# Side-chain swaps in a minibinder against riboflavin kinase/FMN adenylyltransferase

The target is the bifunctional riboflavin kinase/FMN adenylyltransferase from Pseudomonadota.

Target sequence: MKLIRGIHNLSQAPHGCVLTIGNFDGVHRGHRALLQGLQEEGRRRGLPVVVMIFEPQPLELFATDKAPARLTRLREKLHYLAQCGVDYVLCVKFDRRFAALTAQTFISELLVARLGVQFLAVGDDFRFGASRAGDFLLLQTAGAEYGFCGFQHPNLL

Starting minibinder sequence: MDFESALNYFNWALAIFGSQLSGRLRRFYARRLEEISKQSPSPEAIDKIKELFKEYVEDLERAQ

This is the structural model for those sequences.
């Protein structure tokens, strides 16, 4: 398994992937089932399994003393993902620049142009992009346009 | 940071980190943030976003 820090380092991974997006904090049985399904899709397609995670960054307006506690769990998270057969972990800096992305730009520039996503799994109430404009229907529509398949999995709590 | 940027940041944070919370809590924060988004931009509205985000982070910490 290889850790890629930041979108600018994506040249370290092949273009084309099966992808899921999530923070994977803690150990959950649902995470194993999800990642096993992604491994099967990757094997069927001859593509690597990529997990996109986010590194929290303090905002000037959201300065909170709680953020450092979550950062100390990164090693545990990476160890867990490696055990689940993940090929690449893309760690994205979650900052103001990222948060300004529209749903359309996130799909067209990051998922399609940079990652070459062929299969994407997201949670059952996943909303994304500026103004929460992105949802699973938008992903399905974009998938038909750009040639990727979207899958919605149940959130497990 | 302005009002719209604060809203966008929190909306993305719900997408990224919200899977750690129950569906009830995710919807609670989504609804509360939507209610604030209908207010006129102001320092008071930004303060409401900040306070709600602090509560969100506290709930994330409890879920670990």
């Amino acid at each position: 398994m290889k850790l890629i820090r930041g979108i600018h380092n994506l040249s370290q991974a092949p273009h084309g992937c099966v992808l899921t997006i999530g923070n994977f904090d803690g150990v959950h049985r649902g995470h194993r089932a999800l990642l096993q399904g992604l491994q099967e899709e990757g094997r069927r397609r001859g593509l690597p399994v990529v997990v996109m995670i986010f590194e929290p960054q303090p905002l000037e307006l959201f300065a909170t003393d709680k953020a450092p506690a979550r950062l100390t769990r990164l090693r545990e998270k990476l160890h867990y993902l490696a055990q689940c057969g993940v090929d690449y972990v893309l760690c994205v800096k979650f900052d103001r620049r990222f948060a300004a992305l529209t749903a359309q730009t996130f799909i067209s520039e990051l998922l399609v142009a940079r990652l070459g996503v062929q299969f994407l799994a997201v949670g059952d109430d996943f909303r994304f992009g500026a103004s929460r404009a992105g949802d699973f229907l938008l992903l399905q529509t974009a998938g038909a346009e750009y040639g990727f398949c979207g899958f919605q999995h149940p959130n497990l709590l | 940071m302005d009002f719209e940027s604060a809203l966008n940041y929190f909306n993305w944070a719900l997408a990224i980190f919200g899977s750690q919370l129950s569906g009830r809590l995710r919807r609670f924060y989504a609804r509360r943030l939507e209610e604030i988004s209908k207010q006129s931009p102001s320092p008071e509205a930004i303060d409401k976003i900040k306070e709600l985000f602090k509560e969100y982070v506290e709930d994330l910490e409890r879920a670990q």

All structures, and all effects of swaps on binding, are computed rather than measured.

## Ala15Val/Ser19Thr

Both swaps fall in the binder's first helix, where Ala15 rests against target Phe126 and Phe128, and Ser19 grazes target Asn155 and Leu157. The variant is predicted to diminish binding, so the starting design remains the current lead. Val15 meets target Phe126 and Arg127 but loses Phe128, while Thr19 makes no lasting contact. Valine may be too bulky here, although both new residues are β-branched and could also weaken the helix.

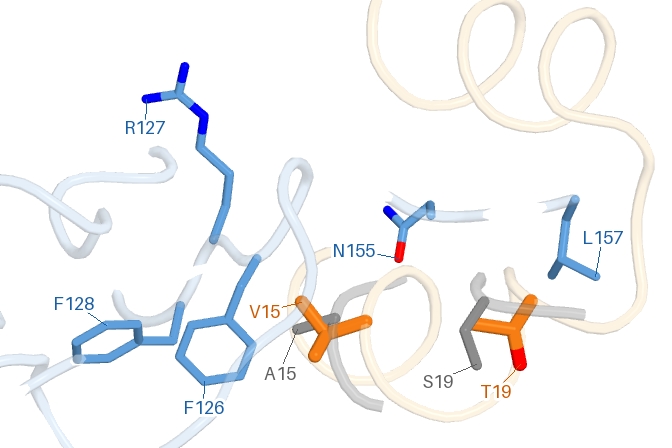
Ala15Val/Ser19Thr, with old side chains in gray, new ones in orange, and target Phe126, Arg127, Phe128, Asn155 and Leu157 in blue. In every panel, a dashed line is a polar contact in that particular model; only those that persist from model to model count as bonds in the text.

## Trp12Thr/Ser22Met

Binder Trp12, in the first helix, nestles among target Phe94, Phe98, Ala99, Phe106, Phe128 and Gly129, and hydrogen-bonds to the backbone of Ala99 and Leu101. Ser22, in a binder loop, brushes target Leu157. Computed binding goes down sharply, and the variant is dropped. It cannot be placed reliably on the target, probably because threonine is too small to fill the aromatic pocket, though Met22 may contribute.

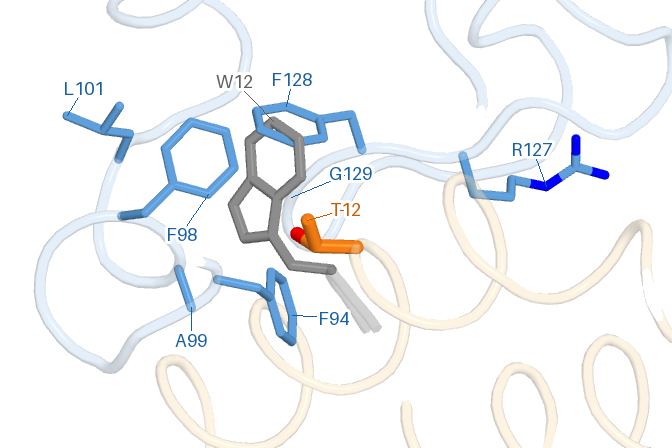
Trp12Thr among target Phe94, Phe98, Ala99, Leu101 and Phe128.

## Glu34Asp/Gln39Glu

Neither Glu34, in the binder's second helix, nor Gln39, in the following loop, engages the target consistently. Predicted binding is essentially unchanged, and the current lead stands. The replacements also stay out of contact, which plausibly explains the indifference.

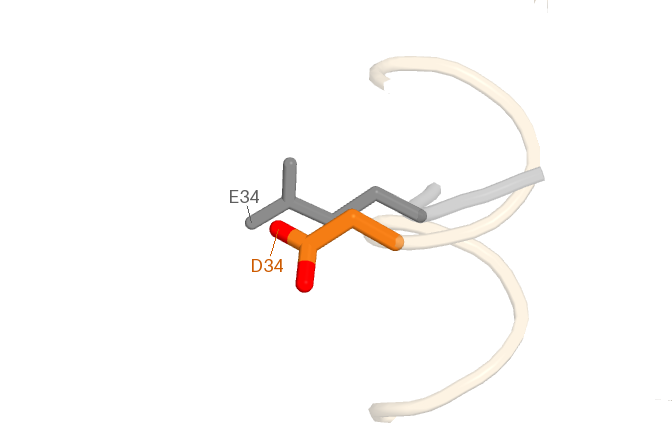
Glu34Asp, with no target residue near enough to be drawn.

## Ala6Leu/Asn11Ser

In the binder's first helix, Ala6 has no regular partner and Asn11 leans on target Arg132. The predicted effect is neutral, and neither swap is kept. Leu6 only skims target Leu61, while Ser11 preserves the Arg132 contact, so the interface seems to gain and lose little.

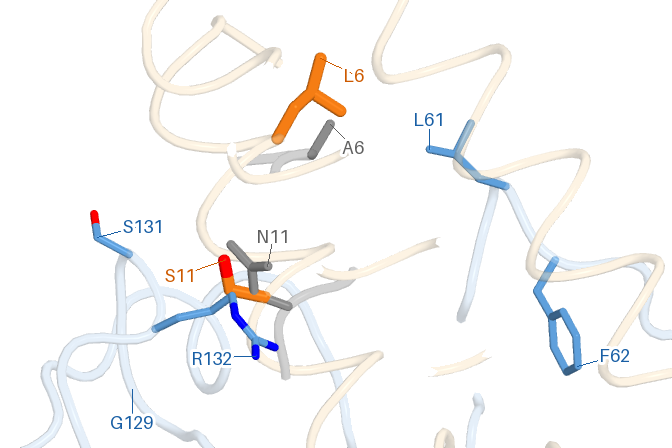
Ala6Leu/Asn11Ser near target Leu61, Phe62, Ser131 and Arg132.

## Ala15Gly/Phe28Tyr/Glu34Asp

This variant removes the binder's Ala15 methyl group from beside target Phe126 and Phe128, and alters two second-helix residues that lack stable contacts. It is predicted to boost binding and becomes the current lead.

Gly15 lightly touches target Phe126 and Arg127, and Tyr28 remains uninvolved. Target Arg132 now forms a salt bridge with binder Asp34, a hydrogen bond with Asn11 and a contact with Leu14, although binder Asn8 loses its hydrogen bond to the target backbone. Since Asp34 formed no bridge in the earlier variant, glycine may let the helix settle closer, but no swap is tested alone.

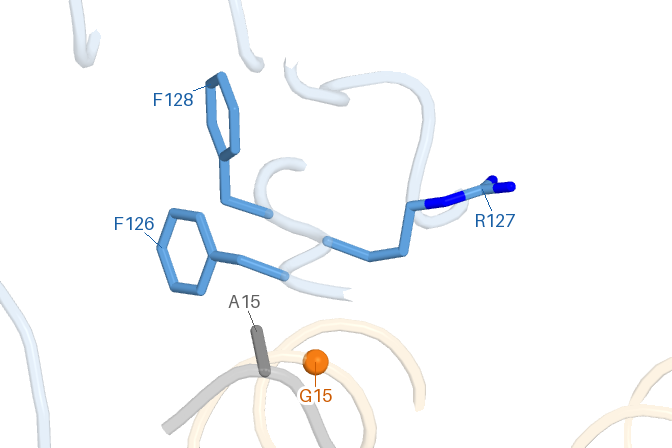
Ala15Gly beside target Phe126, Arg127 and Phe128.

## Trp12Leu/Phe17Ile/Phe53Glu

Three binder rings are replaced: Trp12 in its pocket, Phe17 against target Asn23, Phe54 and Phe94, and third-helix Phe53 against target Leu59 and Phe62. The predicted effect is strongly negative, and the swaps are discarded. No dependable binding arrangement emerges. Leucine lacks tryptophan's breadth and side-chain hydrogen bonding, isoleucine offers less surface than phenylalanine, and glutamate brings charge to a nonpolar patch, so any of them could be responsible.

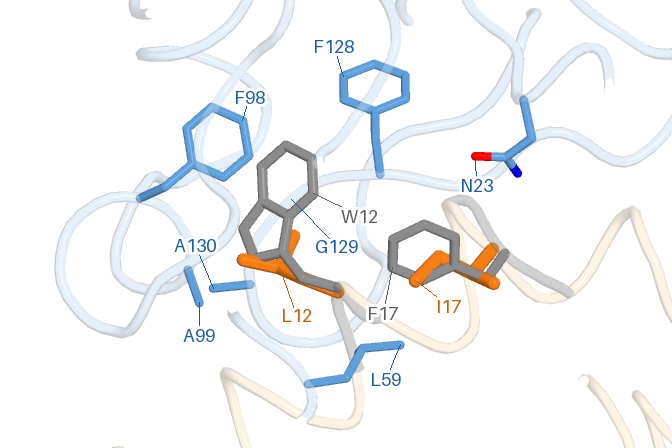
Trp12Leu/Phe17Ile laid onto the earlier design's pose, with target Asn23, Leu59, Phe98, Ala99 and Phe128.

## Trp12Asn/Lys50Trp

Here the binder's pocket-filling Trp12 becomes asparagine, while Lys50, which grazes target Phe62 from the third helix, becomes tryptophan. Computed binding goes far down, leaving the current lead in place. The binder again has no trustworthy placement. A small polar amide presumably suits the phenylalanine-lined pocket poorly, and a tryptophan elsewhere does not compensate.

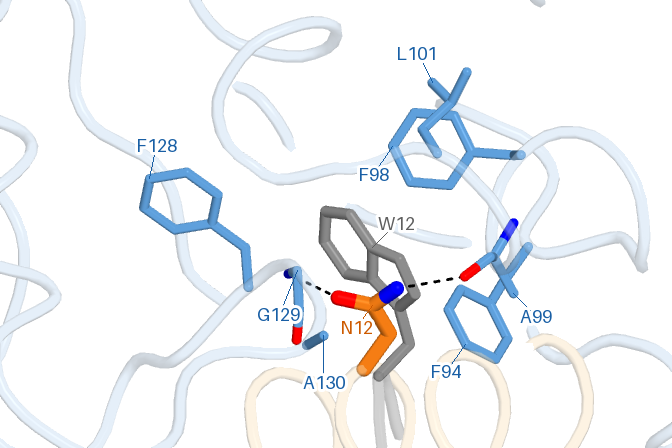
Trp12Asn among target Phe94, Phe98, Ala99, Leu101 and Phe128.

## Gln20His/Phe53Ile

Binder Gln20, in the first helix, hydrogen-bonds to target Asp25, and binder Phe53 lies against target Leu59 and Phe62. Computed binding holds about level, so the variant is not adopted. The binder repositions, with His20 touching Asp25 without the hydrogen bond and Ile53 meeting target Pro58 and Phe62. Binder Asn8 and Asn11 gain hydrogen bonds to the target backbone, while Asn11 loses its bond to Arg132. These exchanges may roughly cancel.

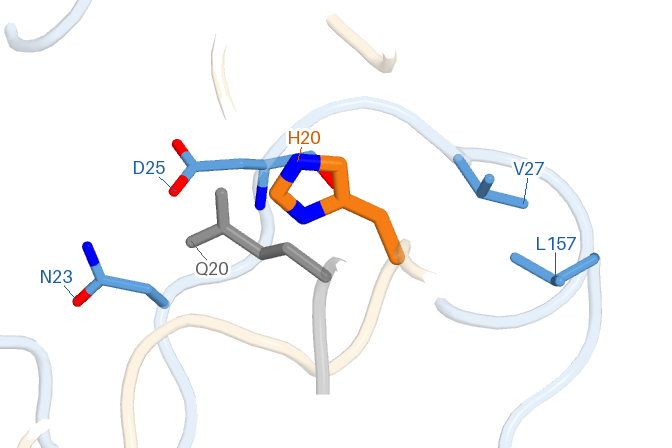
Gln20His near target Asn23, Asp25, Val27 and Leu157.

## Tyr9His

Tyr9, in the binder's first helix, spans target Leu59, Phe94, Asp95, Arg96 and Ala99. Histidine here is predicted to diminish binding and is not retained. His9 keeps only Phe94 and Ala99, suggesting that a smaller, more polar ring covers too little of this broad surface.

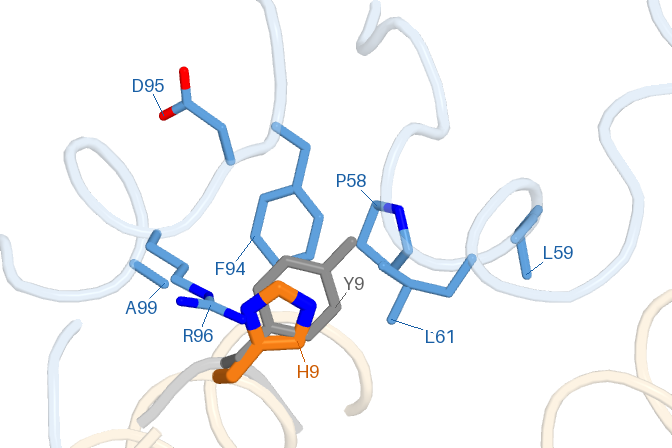
Tyr9His with target Leu59, Phe94, Asp95, Arg96 and Ala99.

## Ser5Glu

Ser5 sits early in the binder's first helix without a consistent target partner. The swap leaves predicted binding much the same and is not carried forward. Glu5 only just reaches target Arg96, while the bonds from binder Asn11 and Asp34 to target Arg132 disappear. Either a weak charge attraction offsets that loss, or those bonds are worth little.

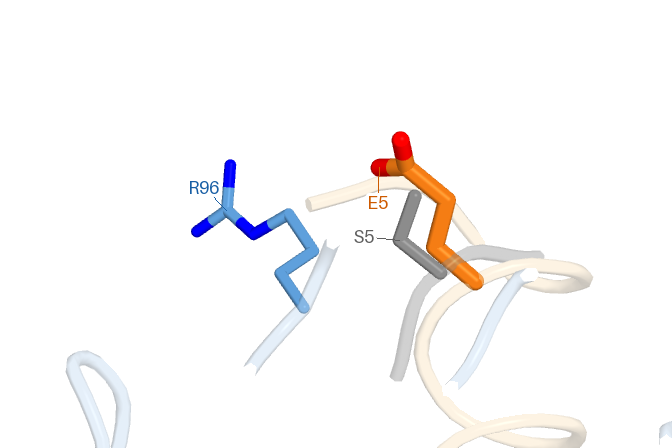
Ser5Glu near target Arg96.

## Ala6Glu/Phe53Met

Binder Ala6 makes no persistent contact, whereas Phe53 covers target Leu59 and Phe62. With both replaced, computed binding goes up, and this variant becomes the current lead. Glu6 forms a salt bridge with target Arg96. Binder Met53 and Val57 both meet target Leu61, while binder Tyr9 leaves Leu59. The new charge pair is a plausible source of the gain, but flexible methionine may also fit the target's nonpolar loop better.

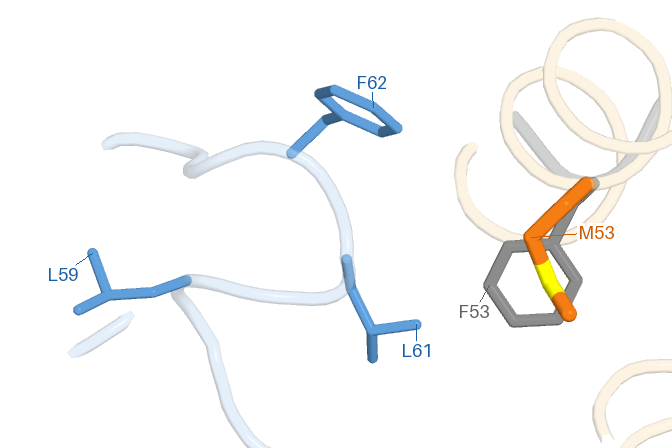
Phe53Met beside target Leu59, Leu61 and Phe62.

## Gly15Ala/Asp34Glu

These swaps restore two starting residues. Binder Gly15 lies in light contact with target Phe126, Arg127 and Arg132, and binder Asp34 pairs with Arg132. The predicted effect is negative, so Gly15 and Asp34 stay.

Ala15 regains target Phe128, but Glu34 forms no bridge, and binder Asn11 and Leu14 lose their hydrogen bond and contact, respectively, with Arg132. This supports the idea that even a methyl group holds the helix away, although the two reversions cannot be separated.

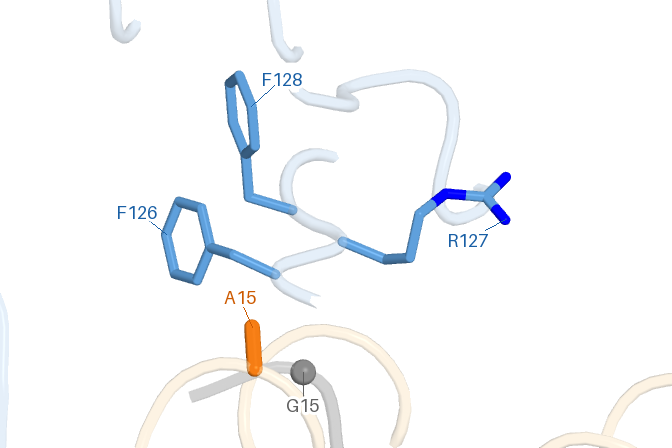
Gly15Ala beside target Phe126, Arg127 and Phe128.

## Phe17Ile/Arg26Asn/Val57Met

In the current lead, Phe17 contacts target Phe54, Pro56 and Phe94, second-helix Arg26 forms a salt bridge with target Asp125, and third-helix Val57 touches target Leu61. The combination is predicted to diminish binding and is set aside. The binder sits differently: Ile17 reaches only target Pro58, Asn26 has no partner, and Met57 meets target Leu59, Phe62 and Ala63. Losing both the aromatic contacts and the charge pair probably outweighs anything methionine adds.

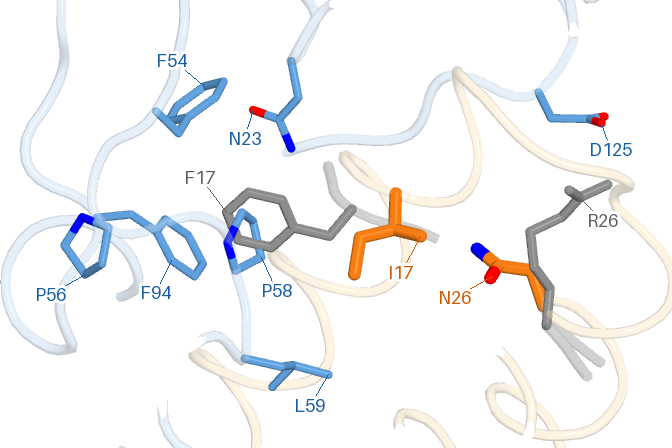
Phe17Ile/Arg26Asn with target Phe54, Pro56, Pro58, Phe94 and Asp125.

## Glu6Leu/Glu61Arg

Binder Glu6 pairs with target Arg96, while third-helix Glu61 lies against target Lys66 and bridges to Arg70. Computed binding goes down steeply, and both glutamates stay. The binder moves, leaving Leu6 unengaged and Arg61 in glancing contact with target Ala63 and Lys66. Because leucine at position 6 appeared tolerable in place of alanine, the likelier causes are the two lost salt bridges and a positive charge facing a basic patch.

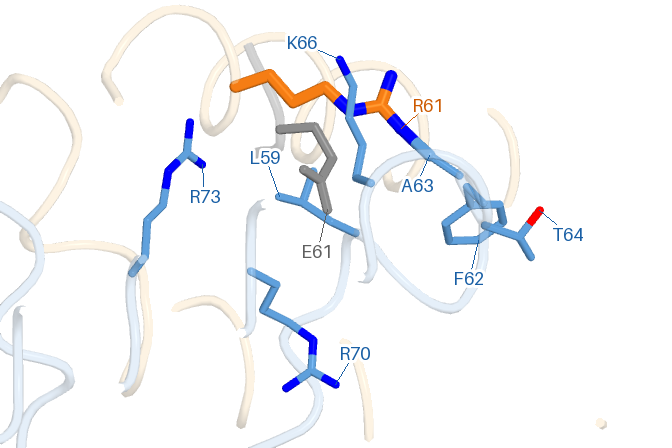
Glu61Arg near target Ala63, Lys66, Arg70 and Arg73.

## Glu6Pro

This variant changes only binder Glu6, the salt-bridge partner of target Arg96. The predicted effect is large and negative, and the current lead is unchanged. Pro6 does not engage the target, and the backbone of binder Ile16 loses a hydrogen bond to target Asn23. Proline both removes the charge and tends to disrupt helices, so the penalty need not reflect the salt bridge alone.

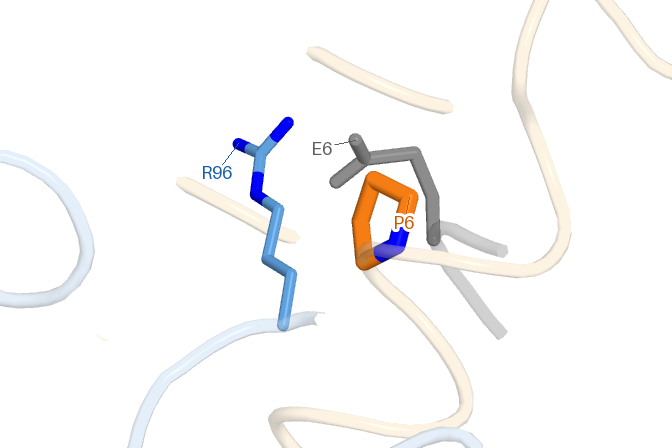
Glu6Pro near target Arg96.

## Asn11Gly

Binder Asn11 rests against target Ser131 and Arg132 and hydrogen-bonds to the latter. Removing its side chain is predicted to boost binding, making this variant the current lead.

Gly11 hydrogen-bonds to Arg132 through its backbone, and the binder reseats. Its Tyr9 and Phe17 gain target Pro58, and Phe17 exchanges target Pro56 for Gln57, while binder Asp34 loses its salt bridge and Ile16 its backbone hydrogen bond. Serine at position 11, alongside Ala6Leu, brought no predicted gain, so the benefit may require the close approach that glycine allows.

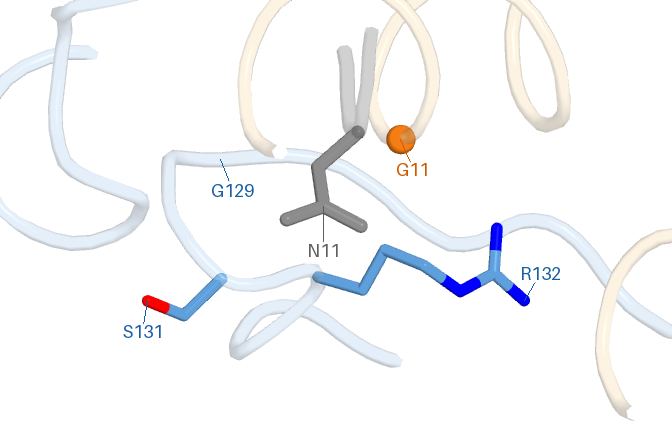
Asn11Gly beside target Gly129, Ser131 and Arg132.

## Ala6Glu/Asn11Gly/Ala15Gly/Phe28Tyr/Glu34Asp/Phe53Met

The best design overall carries these six swaps. It is predicted to bind far better than the starting design, and its interface is modelled with confidence.

Final sequence: MDFESELNYFGWALGIFGSQLSGRLRRYYARRLDEISKQSPSPEAIDKIKELMKEYVEDLERAQ

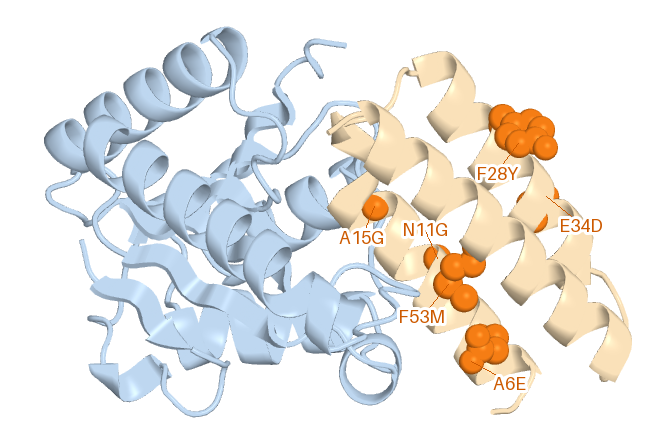
The final complex, with the target in pale blue, the binder in pale orange and side chains that differ from the start as orange spheres.

The predictions favor a binder anchored by large aromatic residues on its first helix: Trp12 in the phenylalanine-lined pocket, with Tyr9 and Phe17 on the surface around target Phe94 and Pro58. Only Tyr9 is tested alone, but every variant lacking Trp12 suffers a large predicted loss. Where that helix passes the target loop from Phe126 to Arg132, glycine is favored at binder positions 11 and 15, apparently because it leaves room.

Around this core, the predictions favor complementary charges, with binder Glu6 facing target Arg96, binder Arg26 facing target Asp125, and glutamate rather than arginine at position 61. Nonpolar residues at binder positions 53 and 57 suit the target loop around Pro58. The case for binder Tyr28 and Asp34 is weaker, since neither holds a contact in the final model. The changes to avoid, on these predictions, are shrinking the aromatic anchors, adding bulk at position 15, placing proline at position 6 and removing or reversing the matched charges.